Serial Replacements in a Minibinder Against an MPN Domain-Containing Protein

The target was an MPN domain-containing protein from Clytia hemisphaerica, possibly a single domain of it.

Target sequence: MASQNTCVKQVLIHPTALFTIIDSYERRNEDAKRVIGTLLGRVEKNGVVEVTNCFTVPHVETQDEVALDKEYAISMLDLHKQASRTEDIVGWFATSDDVTDHSTLIHEYYSIATDNPIHFTVDTQMKNGRMAMKAYVSSTMGVPGGTTGLIFTPIPHQSNTKKLKLSG

Starting binder: SEEEKLAKIKYYKKGSRALIRFMGKNGVHSEDIEIIDEVLDEIDENDPASYKKVAEALQKAVNTLLGLPV

Here is the predicted structure of the unmutated complex.
Amino acid sequence: MASQNTCVKQVLIHPTALFTIIDSYERRNEDAKRVIGTLLGRVEKNGVVEVTNCFTVPHVETQDEVALDKEYAISMLDLHKQASRTEDIVGWFATSDDVTDHSTLIHEYYSIATDNPIHFTVDTQMKNGRMAMKAYVSSTMGVPGGTTGLIFTPIPHQSNTKKLKLSG
Amino acid sequence: SEEEKLAKIKYYKKGSRALIRFMGKNGVHSEDIEIIDEVLDEIDENDPASYKKVAEALQKAVNTLLGLPV
């Protein structure tokens, strides 16, 4: 049985955060298949997570292993929080069409860094002529007294609406 | 502040062009993209009154990227 998840109903990403993701993907190392990074923003009332900014985190992936540069992630988070005191870590992103085998390990790191992190996937391959985005929260799965697994649960039925901030 | 608006105008214009180039590299072409490019060419980065126009252009570029109504 999955544990009680957060009540995240919707993820709203600012266009500037989306620019950063796409720009990072375009500038990735030649041998990198994707970009992974930290999402910044605010958890609003009524289950809305607003993503206002992000930064990439260097990583190494092999078939069996993924490792993030955690010192970089911590340093960059501190710099961003000093520049914008209303932004805090809300989760992480990857430029993938969906969750992957390594997503559980990465999500465990972000679960230490913040409560109930979201995971956001961005399909930079633009399948079907558009850039698909998916958002997830995690739940635990297991039997009483047994091993516990981590399951990614799609954000509930409500639309993952993009928010453009037009005010100054 | 006016200075914050000018910085956002420059950033939004740069971001909008980057999205358009990304779409083109991935084979997405439309009349909407051409119109957005023309609007961006006319934006004066040093005029704070351009803020609303560049923000609207950015919204249209994002909508096109995501396959949403422009």

Structures and outcomes alike were computed by a prediction model; nothing described here was measured at the bench.

1. Trial 1 made the replacement Y51F in helix 3 of the starting design, the first running best. Predicted affinity for the target was similar, and the running best stayed as it was. Y51 had lain against target L166 and S167; F51 kept L166 and lost S167. The ring remained and only the hydroxyl went, which suggests that the hydroxyl added little.

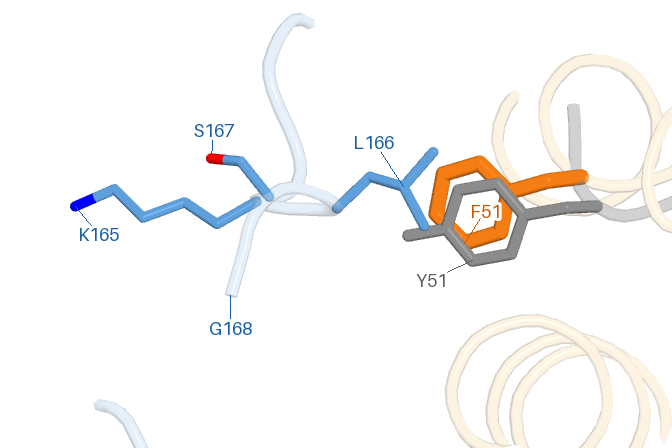
Close-up of Y51F, with the old side chain gray, the new one orange and target residues K165, L166, S167 and G168 blue. Dashes in these pictures mark polar contacts in a single prediction; some don't hold up in repeat predictions, and the text doesn't count them.

2. Trial 2 combined F22N in helix 1 with L65F in helix 3. In terms of predicted binding, the pair was a large step backward from the running best and was dropped. F22 had been buried among target I22, E26, T124 and M126, while L65 touched M126 and M131 and shared a backbone hydrogen bond with M131. The variant gave no reliable placement, so its contacts could not be read. Polar N22 probably suited the greasy part of this pocket poorly, but the share of L65F is unknown.

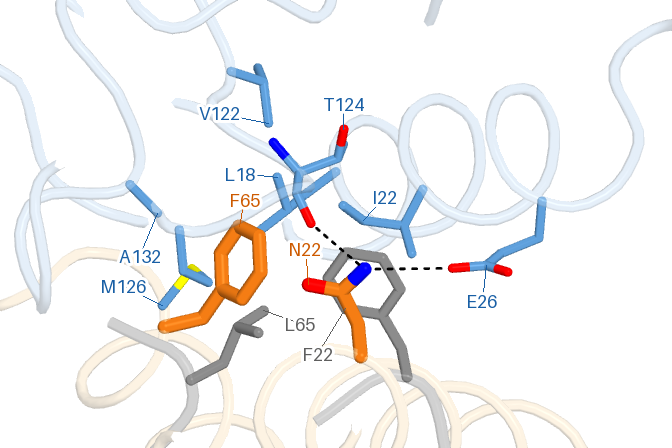
Close-up of F22N and L65F beside target residues L18, I22, E26, V122, T124, M126 and A132.

3. Trial 3 made the single replacement V62A in helix 3. Once it was introduced, the predicted interaction weakened greatly, and V62 was retained. V62 had rested on target P15; with A62 the model no longer settled on a dependable arrangement. Alanine is smaller, so lost apolar contact with P15 is a plausible cause.

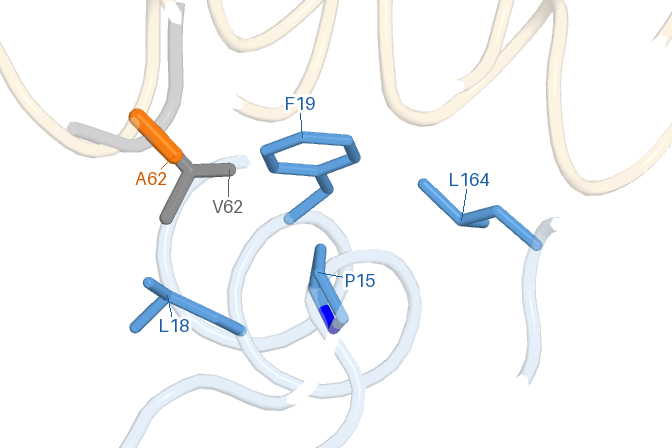
Close-up of V62A beside target residues P15, L18, F19 and L164.

4. Trial 4 combined K8A in helix 1 with K52D in helix 3. The binder carrying both was a stronger predicted hit than the running best and replaced it. Neither position held a lasting target contact before or after. Elsewhere, the backbone of A55 gained a hydrogen bond to target T161, L58 reached T161, and the Q59 side chain bonded to the backbone of S159. The replaced residues' own contacts do not explain the gain, nor can it be divided between them.

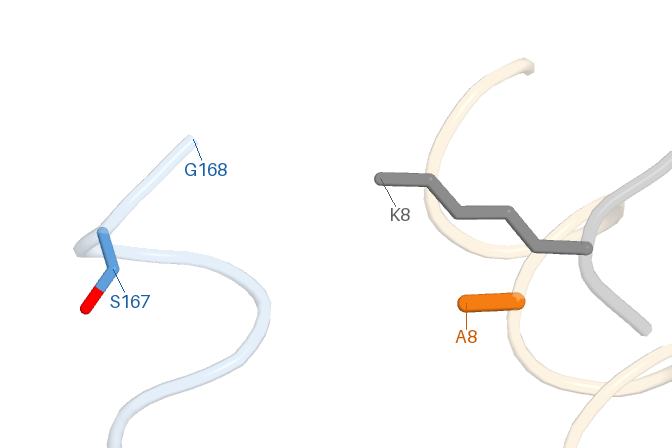
Close-up of K8A beside target residues S167 and G168.

5. Trial 5 combined F22R in helix 1 with V28S in the loop that follows. Predicted affinity for the target was far lower than that of the running best, which was kept. F22 had filled the pocket of target I22, E26, T124 and M126, and V28 had touched G129. No trustworthy pose came back. A long, charged arginine was probably a poor substitute for an aromatic ring among I22 and M126, though V28S may have contributed.

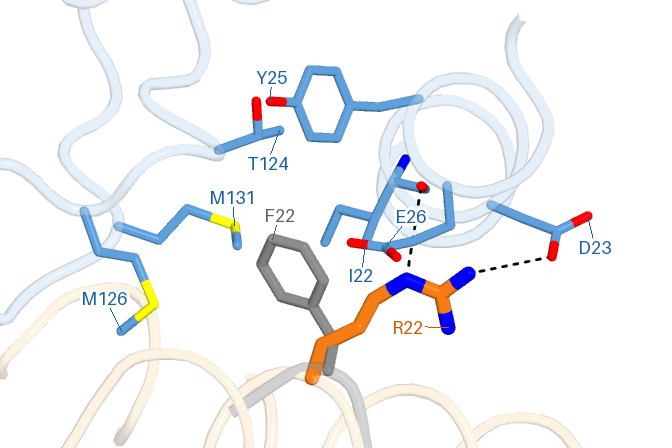
Close-up of F22R beside target residues I22, D23, Y25, E26, T124, M126 and M131.

6. Trial 6 made the single replacement L66Y near the end of helix 3. In terms of predicted binding it was a step backward from the running best, and L66 was retained. L66 had sat against target M131 and M133. Y66 kept M133, lost M131, and turned to H157, Q158 and S159, with a hydrogen bond to H157. Binder K5 and M23 also gained contacts, with L166 and M126. The added polar contacts apparently did not repay the disturbed apolar packing.

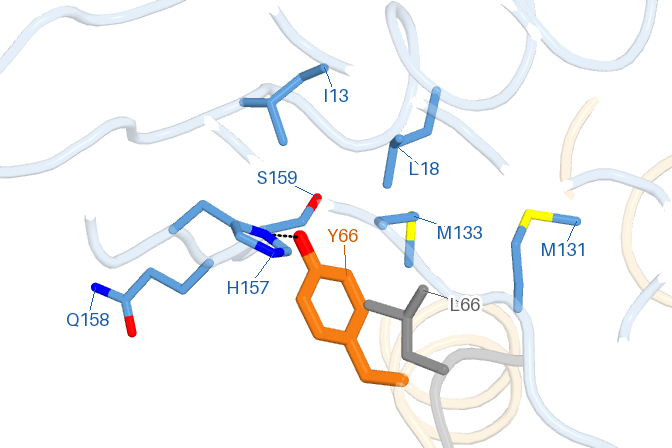
Close-up of L66Y beside target residues I13, L18, M131, M133, H157, Q158 and S159.

7. Trial 7 combined K5P and K25E, both in helix 1. With them, the predicted interaction persisted essentially unaltered, and the running best was not replaced. Position 5 had no lasting target contact in either version. K25 had formed a salt bridge with target E26, whereas E25 placed like charge near it. Such a reversal would be expected to cost something, so the salt bridge perhaps mattered little, unless K5P masked a loss.

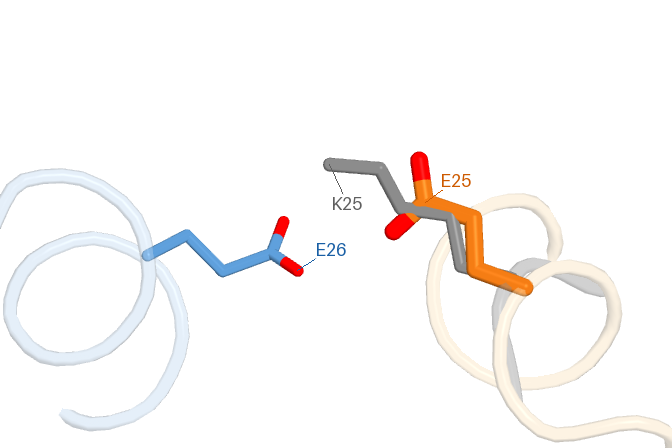
Close-up of K25E beside target residue E26.

8. Trial 8 combined L19Y, F22L and M23Q, all in helix 1. The binder carrying them was a far weaker predicted hit than the running best and was set aside. F22 had been well packed against target I22, E26, T124 and M126; L19 only grazed I22, and M23 only grazed M126. The new complex could not be placed with confidence. Leucine is apolar but lacks the aromatic ring, which may have left the pocket less well filled; the three effects cannot be separated.

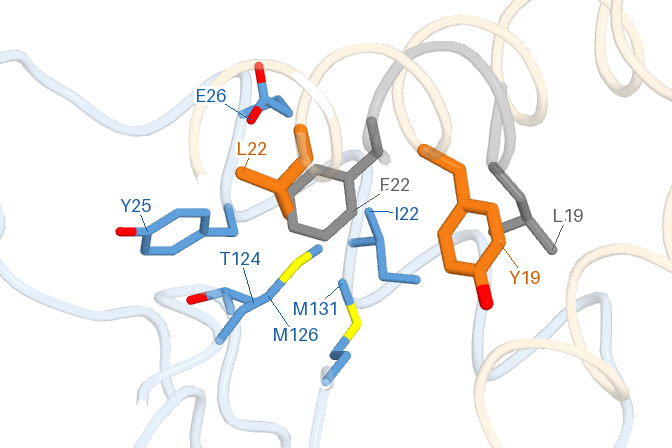
Close-up of L19Y and F22L beside target residues I22, Y25, E26, T124, M126 and M131.

9. Trial 9 combined A18I and L19Y, neighbors in helix 1. Predicted affinity for the target was lower than that of the running best, which stayed in place. I18 kept A18's contact with target F19 and added I22 and D23. Y19 packed on L18, F19 and I22 and hydrogen-bonded to the backbone of P15 and F19, where L19 had made only a light contact with I22. Binder A8 gained L166, while V28 lost G129. More contacts did not mean a better prediction, and the contacts do not show why.

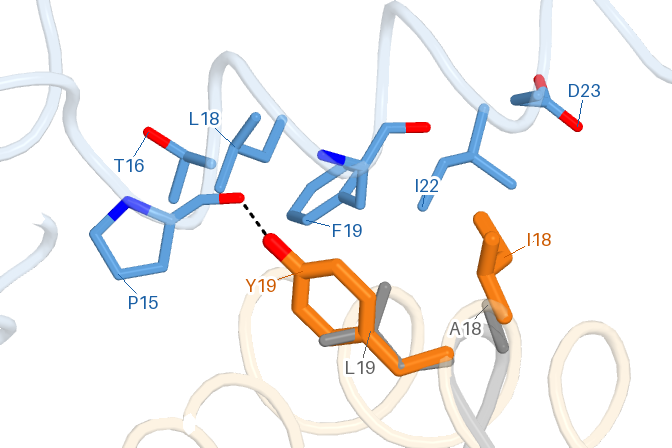
Close-up of A18I and L19Y beside target residues P15, T16, L18, F19, I22 and D23.

10. Trial 10 combined L19E and F22M in helix 1 with L58N in helix 3. In terms of predicted binding, the trio was a large step backward from the running best and was rejected. The binder shifted to a different pose. E19 hydrogen-bonded to target H14 and T16, N58 bonded to T20 and packed on T16 and F19, and M22 lost all the lasting contacts of F22. Polar contacts had taken over from apolar ones, probably a poor exchange here.

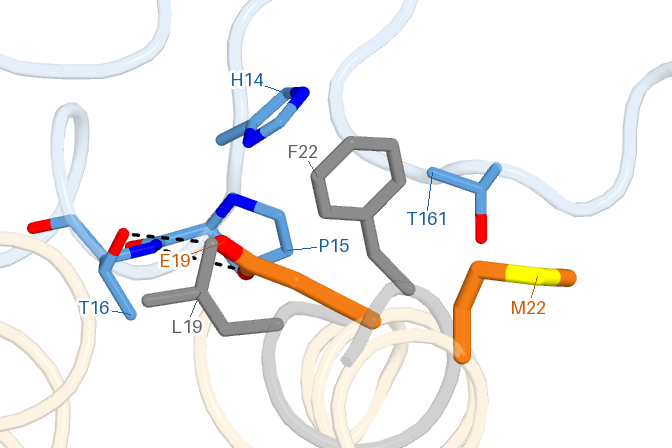
Close-up of L19E and F22M, with the old binder laid onto the new pose, beside target residues H14, P15, T16 and T161.

11. Trial 11 combined K53R, V62A and T64V, all in helix 3. Once they were introduced, the predicted interaction strengthened, and this variant became the running best. A62 still touched target P15, as V62 had; positions 53 and 64 had no lasting contact before or after. Binder K14 gained F19, but the A55, L58 and Q59 contacts acquired in trial 4 disappeared. The contacts therefore do not explain the gain. V62A had fared badly alone in the starting design, so its effect seems to depend on its surroundings.

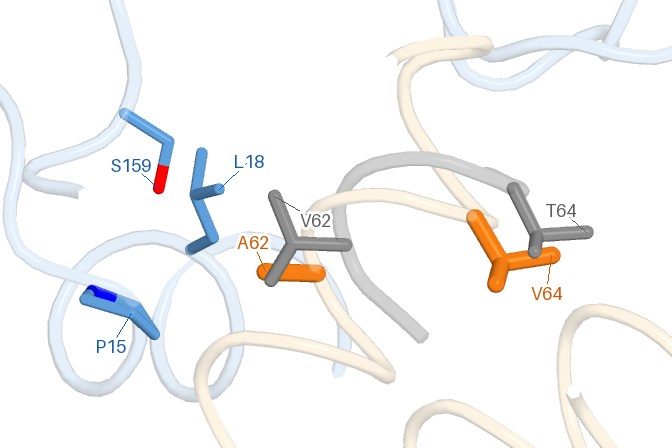
Close-up of V62A and T64V beside target residues P15, L18 and S159.

12. Trial 12 made the single replacement L58E in helix 3. The binder with E58 was a far weaker predicted hit than the running best, and L58 was kept. L58 had packed on target P15; E58 still touched P15 and added T16. Contact was thus not lost, but a negative charge in place of an apolar side chain beside proline was probably unfavorable.

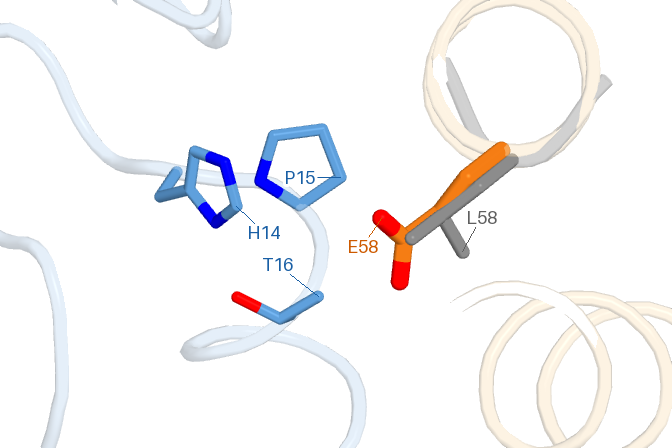
Close-up of L58E beside target residues H14, P15 and T16.

13. Trial 13 made the single replacement L58Y at the same position. Predicted affinity for the target was far lower than that of the running best, and L58 again stayed. Y58 touched target P15, F19 and T161, more than L58 had. Meanwhile binder Y12 gained P15 but lost T16 and L164, and K14 lost F19. The bulkier ring may have disturbed its neighbors.

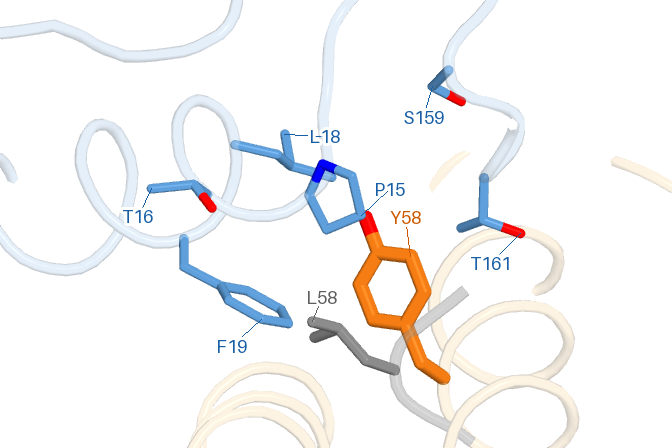
Close-up of L58Y beside target residues P15, T16, L18, F19, S159 and T161.

14. Trial 14 combined Y11I and F22V in helix 1 with D52R in helix 3. In terms of predicted binding, the trio was a step backward from the running best and was not adopted. I11 kept target T16 but lost F19. V22 lost I22, though it still met E26, T124 and M126 and added Y25 and M131. D52's faint contact with L166 vanished, as did Y51's firmer one. Two aromatic rings had given way to smaller side chains, a likely but unproven cause.

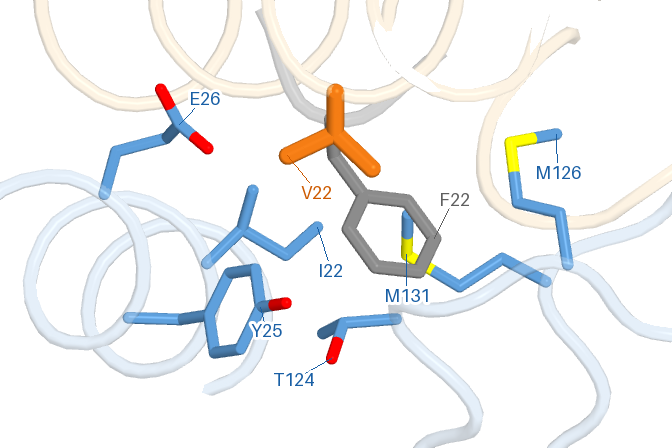
Close-up of F22V, with the old binder laid onto the new pose, beside target residues I22, Y25, E26, T124, M126 and M131.

15. Trial 15 made the single replacement V28A in the loop after helix 1. Once it was introduced, the predicted interaction weakened, and V28 was retained. V28 had packed on target G129, whereas A28 only skimmed M126 and G129. The Q59 side chain regained a hydrogen bond to the backbone of S159, without evident benefit. The smaller side chain probably gave up useful apolar contact.

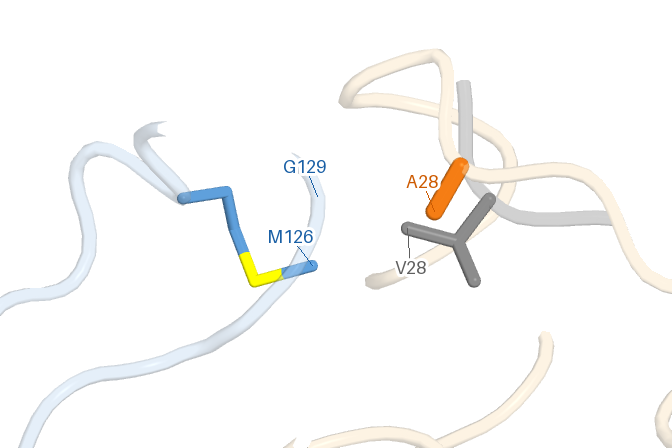
Close-up of V28A beside target residues M126 and G129.

16. Trial 16 combined L19Y and K25Q in helix 1. The binder carrying both was a far weaker predicted hit than the running best and went no further. L19 had packed on target F19; Y19 touched L18, F19 and I22 and hydrogen-bonded to the backbone of P15 and F19. Q25, being uncharged, lost the salt bridge to E26 and met it only lightly. Since K25E had passed without loss in trial 7, L19Y is the likelier culprit, though its contacts do not show why.

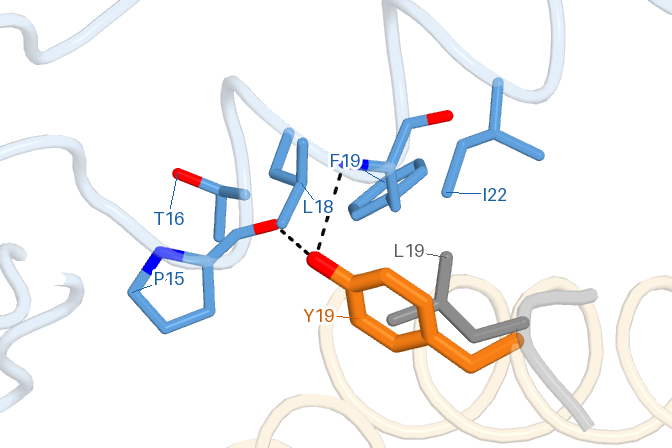
Close-up of L19Y beside target residues P15, T16, L18, F19 and I22.

17. Trial 17 made the single replacement A18I in helix 1. Predicted affinity for the target was higher than that of the running best, and I18 was carried forward. A18 had packed on target F19; I18 kept that contact and added D23. Binder L58 also gained F19, while K14 lost it. The larger apolar side chain probably covered more of F19.

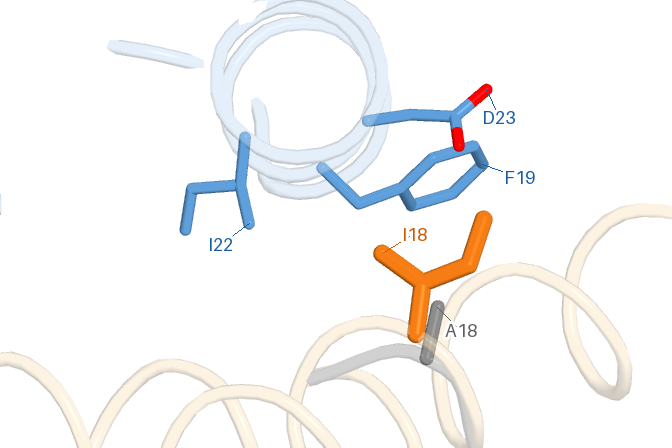
Close-up of A18I beside target residues F19, I22 and D23.

18. Trial 18 combined I18V in helix 1 with L58H in helix 3. In terms of predicted binding, the pair was a large step backward from the running best, which was left unchanged. V18 kept both target contacts of I18, F19 and D23. H58 kept P15 and F19 but lost L164. The more polar histidine was probably less suited to these apolar neighbors, although I18V was not tested separately.

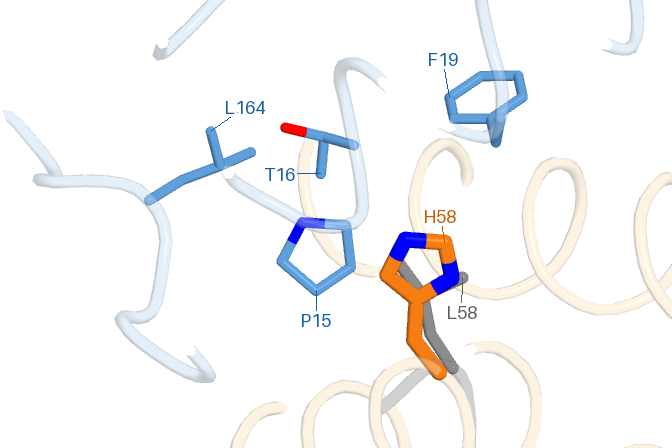
Close-up of L58H beside target residues P15, T16, F19 and L164.

19. Trial 19 combined L19A in helix 1, V28S in the loop and Y51L in helix 3. Once they were introduced, the predicted interaction weakened greatly, and all three were discarded. L19 had packed on target F19, V28 on G129 and Y51 on L166. The variant yielded no pose firm enough to interpret. Loss of apolar bulk at position 19 and added polarity at 28 may both have hurt, but the trial cannot apportion the damage.

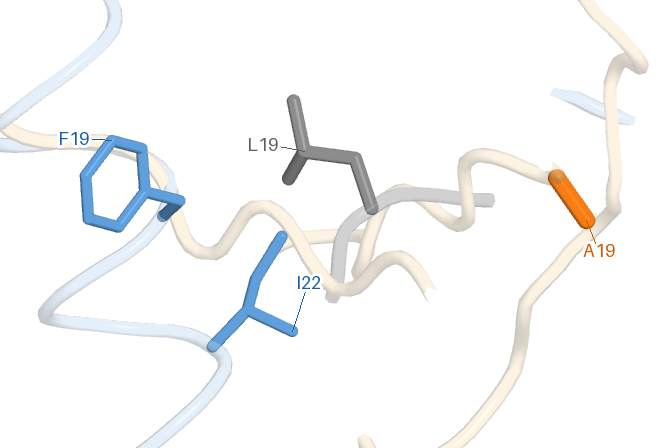
Close-up of L19A, laid onto the earlier design's pose, beside target residues F19 and I22.

The overall best was therefore the trial 17 design, which carried K8A, A18I, K52D, K53R, V62A and T64V and was predicted to bind far more strongly than the starting design.

Final binder: SEEEKLAAIKYYKKGSRILIRFMGKNGVHSEDIEIIDEVLDEIDENDPASYDRVAEALQKAANVLLGLPV

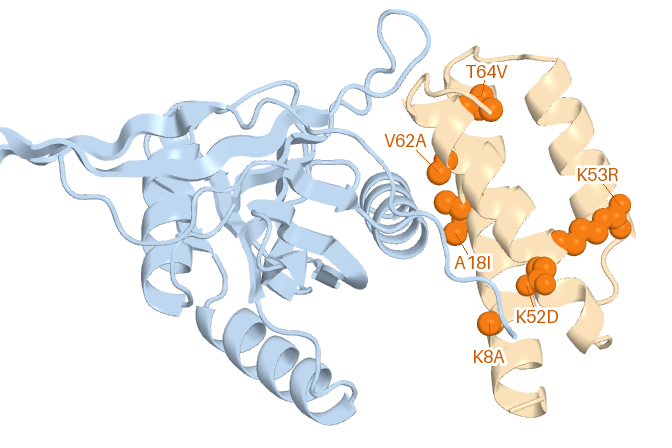
The whole final complex, with the target pale blue, the binder pale orange and the side chains that differ from the start shown as orange spheres.

What the predictions favor against this target is an apolar face built from helices 1 and 3. Leucine at binder position 58, against target P15, F19 and L164, had the clearest support: glutamate and tyrosine each failed badly alone, and asparagine and histidine failed in company. Phenylalanine at 22 suits the pocket of I22, E26, T124 and M126; every substitute lost, though always alongside other replacements. Leucine at 19 is favored with the same reservation. Isoleucine at 18, valine at 28 and leucine at 66 were each supported by a single replacement. Position 62 should stay small and apolar, but the choice between valine and alanine depended on context.

Other positions were more forgiving. Position 51 accepted phenylalanine for tyrosine, and the salt bridge from K25 to target E26 appeared dispensable. Changes at 8, 52, 53 and 64, largely away from the target, accompanied gains that the contacts do not explain. The predictions advise against placing charge or extra bulk at 58, trimming 28, or trading apolar packing at 66 for hydrogen bonds. They also warn against counting contacts: several variants touched more of the target and were still predicted to bind less well.